Client: The target is the transcription regulator PadR N-terminal domain-containing protein from a Heimdallarchaeota archaeon.

Target: MDELEDQYSKWKGQLNRGLIEFVTLLLLRKERHGYDILQLIRANIPVAEEIADGPIYALLSRLKHRGFLSSKLLQKQGKNRRYFSLTSSGVNLLQKMLQDWEIITSAIGEFQDISES

Starting antibody Fv, with heavy (HC) and light (LC) chains each numbered sequentially: VH: EVQLQESGPSLVKPSQTLSLTCSVTGDSVSRRSWSWIRKFPGNKLEYMGYIRSNGDTYYHPSLKSRISITRDTSKNQYYLQLNSVTTEDTATYYCARGQLDYWGQGTSVTVSS VL: DIVLTQSPATLSVTPGDSVSLSCRASQSLLISLHWYQQKSHESPRLLIKYGTVLRSGIPSRFSGSGSGTDFTLSINSVETEDFGMYFCQQDDDLPYTFGGGTKLEIK

Co-folded model of the target and the binder:
């Protein structure tokens, strides 16, 4: 029981590192602020339900620094919030990830169908 | 492999309710969004609406007063209900997985007296 | 509503020809444009996602290009099984919409 839960937790952690970056870019096909991204991930990706705020904001900052995102301050309902969107480099990166995702999911489906008899 | 299959009446009288079932195998109705699309005579496709994994629905504005999309996760099915049909609702109805990557075979529905 | 305009409405070709089908959007979709094939008496079949991503299992003679408002589906060396209807579809904004289609037919 303890060994099962520990191994599952480790696997979830490893999976989330790359997955969250991909999903963040996917969500940013629409302009969004960081908290919106966090809440969408928590609500829709069970393995990432407990992701903390810090990793999301660190990811956004890194992607912006590398030129894949741009940001601007927008005032909504009296609050200034930093909204992010994809640059053209960010769009290109997302399209490469989407292509690889297609290949990965197809391969997993094939592995599930492999017969050993 | 994900498979979808529509079932329901092929003929419905005006003013009645059209009720269709989509039976899903190879995936779970509770894990994804699921859609209804219809194709009118003349090859015009209309996206009717969806139900999300959390149960939230979206309906095309022109249908919002008449449409309901529901599901039964224990049967792995989801449903279309379209009230007060007219001859303009005559179409082939498709169920499809949320990314529209898997479609049912389609079911032809005629609304006529 | 986002309008998708496909052209030409009909394209008559001989097997072996290479063709391009156009889809223009009434506003930017960024990359949220997808291509489907529908043959007679069949369901629509997803070919291309997000403007450029070829779905697994679709022959490599199919390719997609474009972003924003102008999208193209290309078929390099058309085969006899490729004849039928082709639709573009957007999921950038609700309601999701389809183009009017291009019929690819044998000359």

Consultant: Every structure and binding outcome here is predicted, and none is measured.

Client: Does LC Y50→L + D92→E give the target a stronger partner than the start?

Consultant: No, a weaker one is predicted, so the start remains the working design. LC Y50 rests against target L98, and LC D92 forms a salt bridge with target K30. Losing the ring or lengthening the acid may spoil the fit, but the variant cannot be placed reliably.

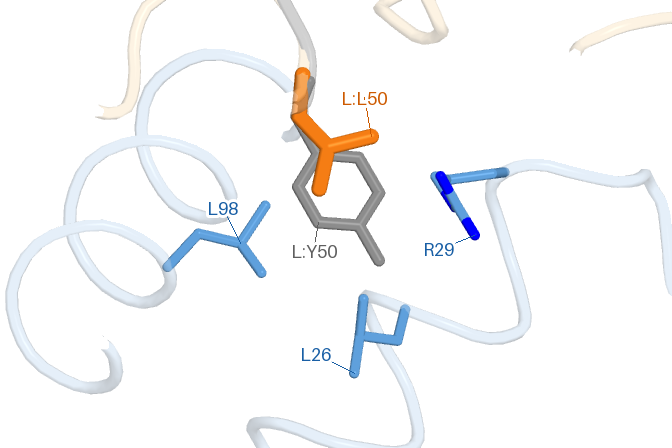
LC Y50→L near target L26, R29 and L98, with the old side chain gray, the new one orange and target residues blue. Here and below, any dashes link polar atoms that lie close in one sampled model; the text counts only contacts that most of the models share.

Client: Is LC L30→A + L54→P + R55→I predicted to be an improvement?

Consultant: No, a large step backward, with no dependable binding position. Alanine probably loses LC L30's packing against target R29 and V91. LC L54 and R55 only graze target E102, though proline could distort their loop.

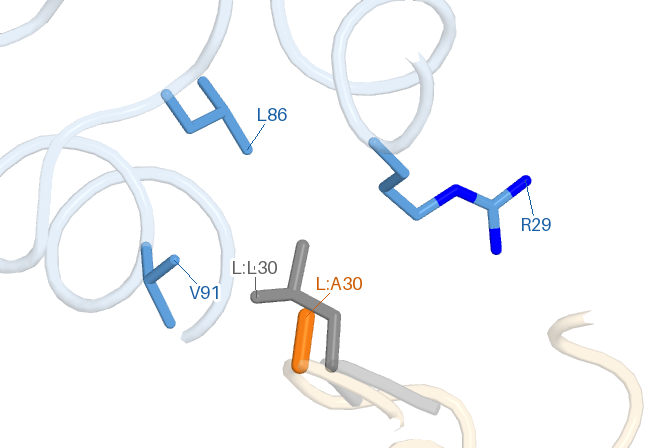
LC L30→A near target R29, L86 and V91.

Client: I need something at least as good as the working design. Does LC L30→M + Y50→F + D92→Q clear that bar?

Consultant: Yes, it roughly matches it in the predictions, but is not adopted. Methionine makes only light contact, while phenylalanine packs against target L26 and L98. Glutamine hydrogen-bonds to target R29's backbone, and LC D93 takes over the salt bridge to target K30, perhaps compensating.

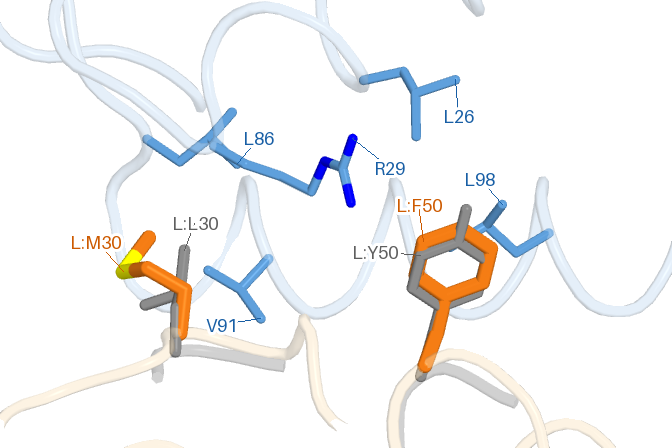
LC Y50→F + L30→M near target L26, R29, L86, V91 and L98.

Client: How does LC V53→I + R55→E + D92→R change binding?

Consultant: It sharply erodes predicted binding. LC V53 sits against target L98, Q99 and E102, and the new LC E55 might repel that glutamate. With two charge reversals and no trustworthy complex, the cause is uncertain.

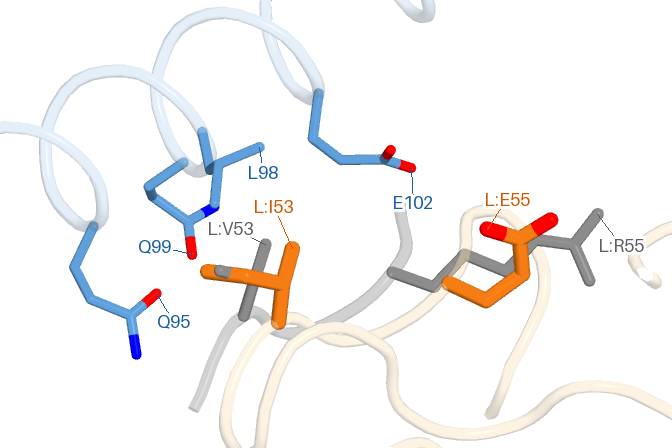
LC V53→I + R55→E near target Q95, L98, Q99 and E102.

Client: Does LC Y50→W + S56→Y + D92→E make a stronger partner?

Consultant: No, the prediction is a weaker one, with unresolved contacts. The small LC S56 hydrogen-bonds to target E102 and S106. Tyrosine may be too long to reproduce those bonds, and tryptophan may crowd target L98.

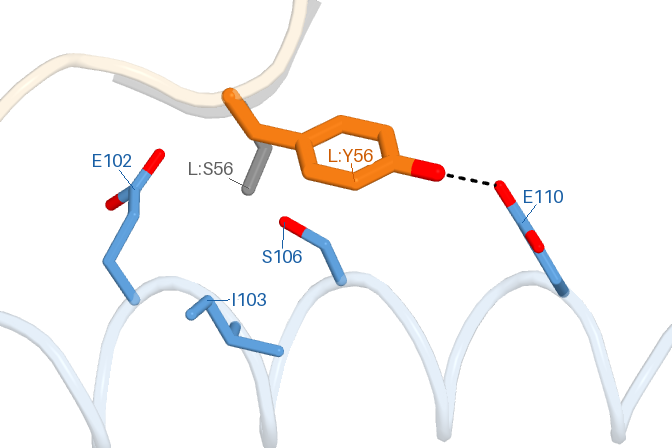
LC S56→Y near target E102, I103, S106 and E110.

Client: Is LC R55→S + D92→E expected to improve on the working design?

Consultant: No, it is a large step backward and finds no convincing placement. The old contacts hardly explain this: LC R55 merely brushes target E102, and glutamate keeps the charge facing target K30. The arginine may matter for loop shape or charge balance.

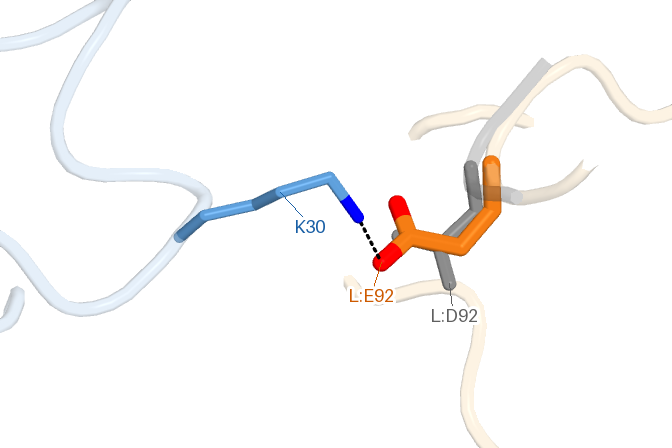
LC D92→E near target K30.

Client: Does LC L30→Y + S32→D + Y50→A at least match the working design?

Consultant: No, it is predicted to fall far short. Tyrosine may crowd target R29 and V91, and alanine removes the ring lying against target L98. Aspartate replaces a serine grazing target R29, but the geometry is too uncertain to judge it.

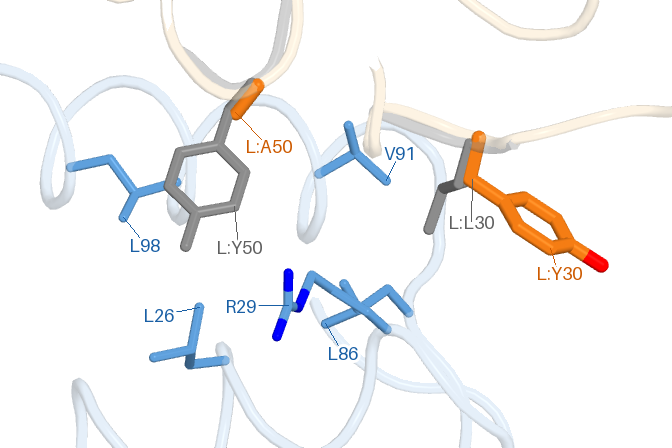
LC Y50→A + L30→Y, laid onto the earlier design's pose, near target L26, R29, L86, V91 and L98.

Client: What does LC S56→P + D92→R do to binding?

Consultant: It greatly erodes modelled binding, leaving no reliable arrangement. Proline lacks serine's hydroxyl and backbone NH, which likely costs the bonds to target E102 and S106. Arginine also removes the acid paired with target K30.

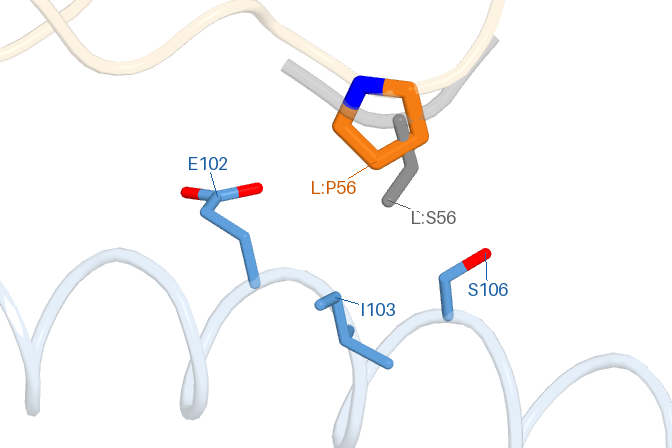
LC S56→P near target E102, I103 and S106.

Client: Would HC S53→K + LC L54→I give the target a stronger partner?

Consultant: Yes, a stronger one is predicted, and it becomes the working design. LC L54 only skims target E102, whereas LC I54 makes a backbone hydrogen bond to target Q99, although LC T52 loses its bond to target Q95. The branched isoleucine may shift CDR-L2 favorably. HC position 53 makes no lasting contact either way, but could contribute indirectly.

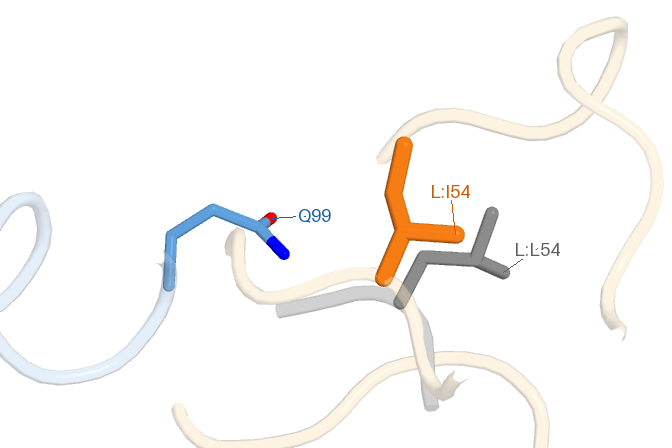
LC L54→I near target Q99.

Client: Is LC S32→A + D92→K a predicted improvement on that design?

Consultant: No, a step backward. Alanine loses the faint contact with target R29, and lysine loses both the salt bridge and the backbone hydrogen bond to target K30. A new backbone bond from LC G66 to target Q95 apparently cannot compensate.

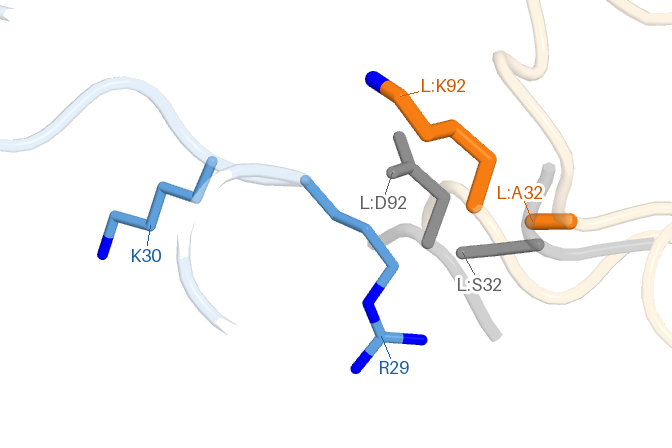
LC D92→K + S32→A near target R29 and K30.

Client: Does LC I31→L + K49→R + R55→D clear the working design's bar?

Consultant: No, it falls far short in the predictions and cannot be positioned with confidence. LC I31 nestles against target R29, L94 and Q95, and framework residue LC K49 pairs with target E102. Reshaping either could hurt, as could adding an acid near that glutamate.

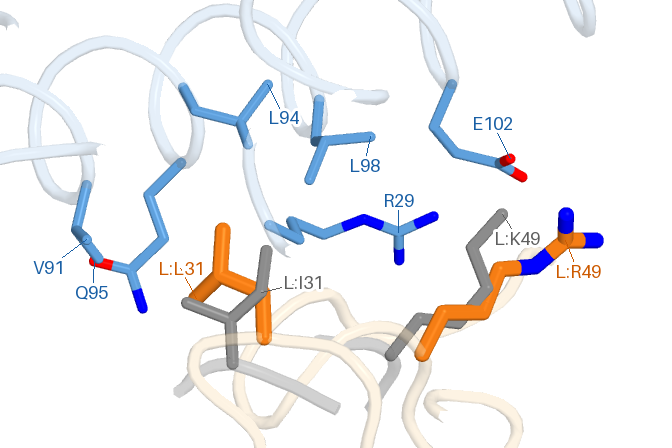
LC I31→L + K49→R near target R29, V91, L94, Q95, L98 and E102.

Client: Briefly, how does LC S32→D + Y50→F affect binding?

Consultant: It boosts predicted binding, and both changes join the working design. Where serine hardly reaches target R29, LC D32 forms a salt bridge. LC F50 keeps the packing against target L98 and the backbone bond to target Q95, so tyrosine's hydroxyl looks dispensable. The new charge pair is the likelier source of the gain, suggesting that the earlier design with LC D32 suffers from its other changes.

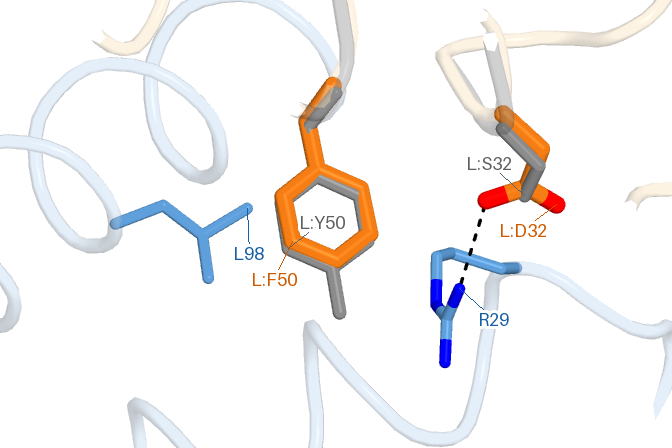
LC Y50→F + S32→D near target R29 and L98.

Client: Does LC L30→R + G51→F yield a stronger partner?

Consultant: No, a far weaker one is predicted, with no credible bound position. Arginine puts positive charge where leucine leans on target R29 and V91, inviting repulsion. LC G51 has no persistent contact, but there may be no room there for a ring.

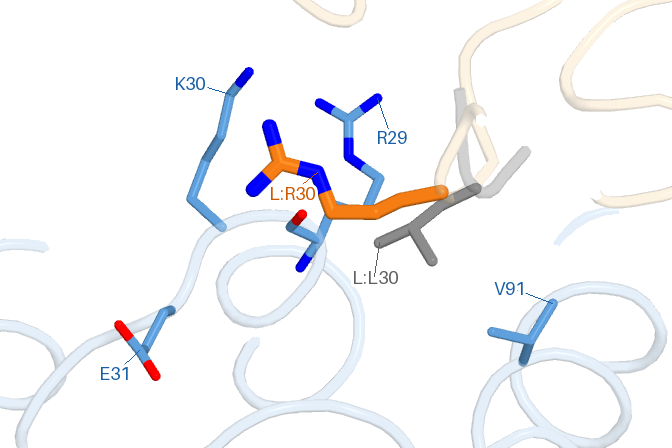
LC L30→R near target R29, K30, E31 and V91.

Client: Is LC I31→Y + I54→Q predicted to be an improvement?

Consultant: No, a large step backward, and its contacts are uncertain. Tyrosine may overfill LC I31's space among target R29, L94 and Q95. Glutamine could unsettle the backbone that bonds to target Q99.

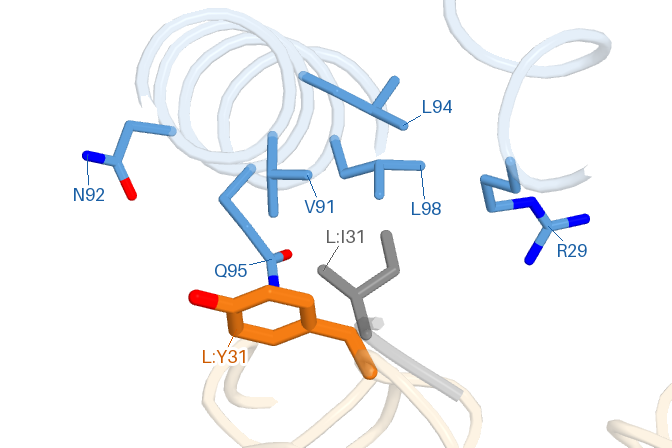
LC I31→Y near target R29, V91, N92, L94, Q95 and L98.

Client: Is HC R32→N + LC G51→A + LC D92→R at least as good as the working design?

Consultant: Yes, it is predicted to surpass it, and all three changes carry forward. LC R92 keeps the backbone bond to target K30 and adds a hydrogen bond to target R29's backbone, while LC D93 takes over the salt bridge. LC A51 brushes target Q95, and LC T52 regains its bond there. Against that, LC I31 no longer packs against target L94, nor LC V53 against target E102. HC position 32 has no stable contact before or after. No single change can take the credit, but LC R92 is evidently tolerated here despite appearing in earlier losses.

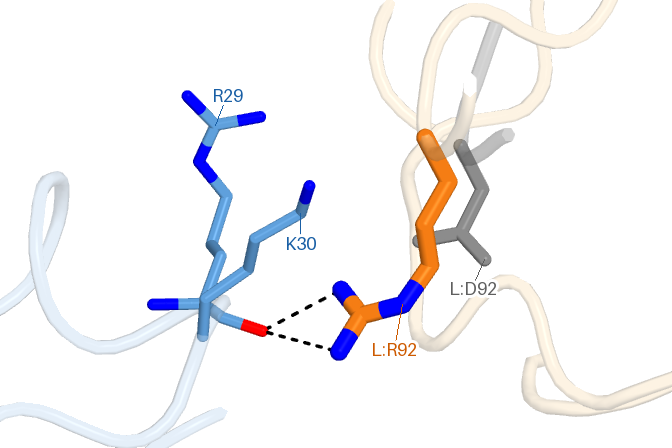
LC D92→R near target R29 and K30.

Client: How does LC I54→V + S56→R alter binding?

Consultant: It erodes predicted binding. Valine preserves the backbone bond to target Q99. Arginine keeps the backbone bond to target E102 and rests against target S106, but loses serine's side-chain hydrogen bonds to both, the likelier cost.

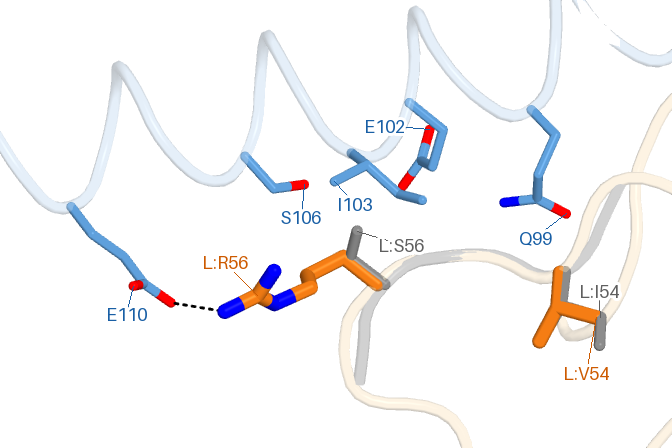
LC S56→R + I54→V near target Q99, E102, I103, S106 and E110.

Client: Does the target get a stronger partner from LC K49→R + V53→I + S56→G?

Consultant: No, a weaker one is expected. Isoleucine adds packing against target E102, but arginine loses the salt bridge to it, and glycine keeps only its backbone bond there. LC T52's packing against target Q95 and LC I54's bond to target Q99 also disappear. These losses seem to outweigh the added packing.

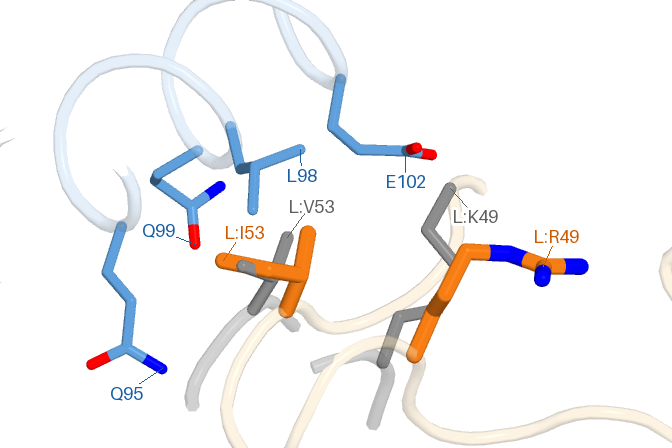
LC V53→I + K49→R near target Q95, L98, Q99 and E102.

Client: Is HC S33→G + LC R92→D a predicted improvement?

Consultant: No, a step backward. LC D92 recovers its salt bridge to target K30, but LC D93 loses its own, and the bond to target R29's backbone goes. That suggests arginine suits this setting better, though the HC change, with no steady contact either way, may contribute.

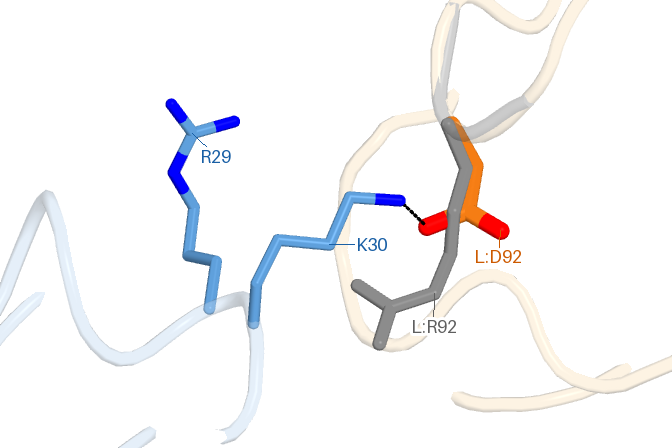
LC R92→D near target R29 and K30.

Client: Which design is best overall?

Consultant: The one carrying HC R32→N + S53→K and LC S32→D + Y50→F + G51→A + L54→I + D92→R. It is predicted to bind far better than the start, with moderate confidence in its interface.

Final design: VH: EVQLQESGPSLVKPSQTLSLTCSVTGDSVSRNSWSWIRKFPGNKLEYMGYIRKNGDTYYHPSLKSRISITRDTSKNQYYLQLNSVTTEDTATYYCARGQLDYWGQGTSVTVSS VL: DIVLTQSPATLSVTPGDSVSLSCRASQSLLIDLHWYQQKSHESPRLLIKFATVIRSGIPSRFSGSGSGTDFTLSINSVETEDFGMYFCQQDRDLPYTFGGGTKLEIK

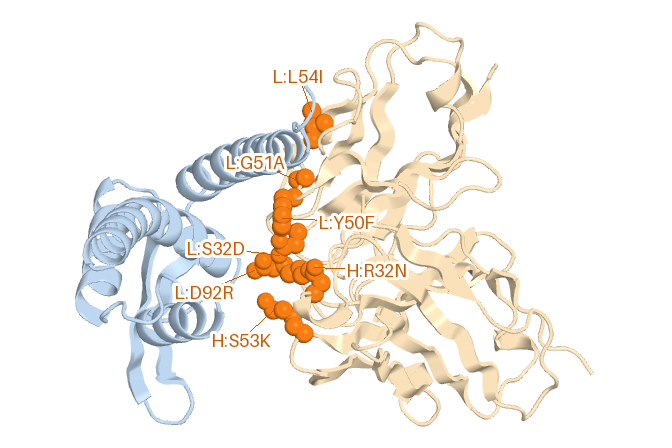
The final complex, with the target pale blue, the binder pale orange and side chains that differ from the start as orange spheres.

Client: What does this target want from a binder?

Consultant: The predictions favor a light-chain interface with charge pairs flanking a nonpolar center. Target R29 and K30 pair with acids at LC 32 and 93, while LC R92 adds hydrogen bonds involving the backbone. Target E102 pairs with lysine at LC 49, and serine at LC 56 bonds to both target E102 and S106.

In between, they favor medium-sized aliphatic side chains at LC 30, 31 and 53, and a phenyl ring at LC 50 against target L98. LC T52 and the backbones of LC F50 and I54 hydrogen-bond to target Q95 or Q99.

Since the changes always come in groups, the warnings are inferences. The predictions disfavor large rings at LC 30, 31 or 51, alanine or arginine at LC 30, and leucine, alanine or tryptophan at LC 50. They also favor leaving LC K49, S56 and R55 alone: although that arginine makes little contact, every design replacing it fares far worse.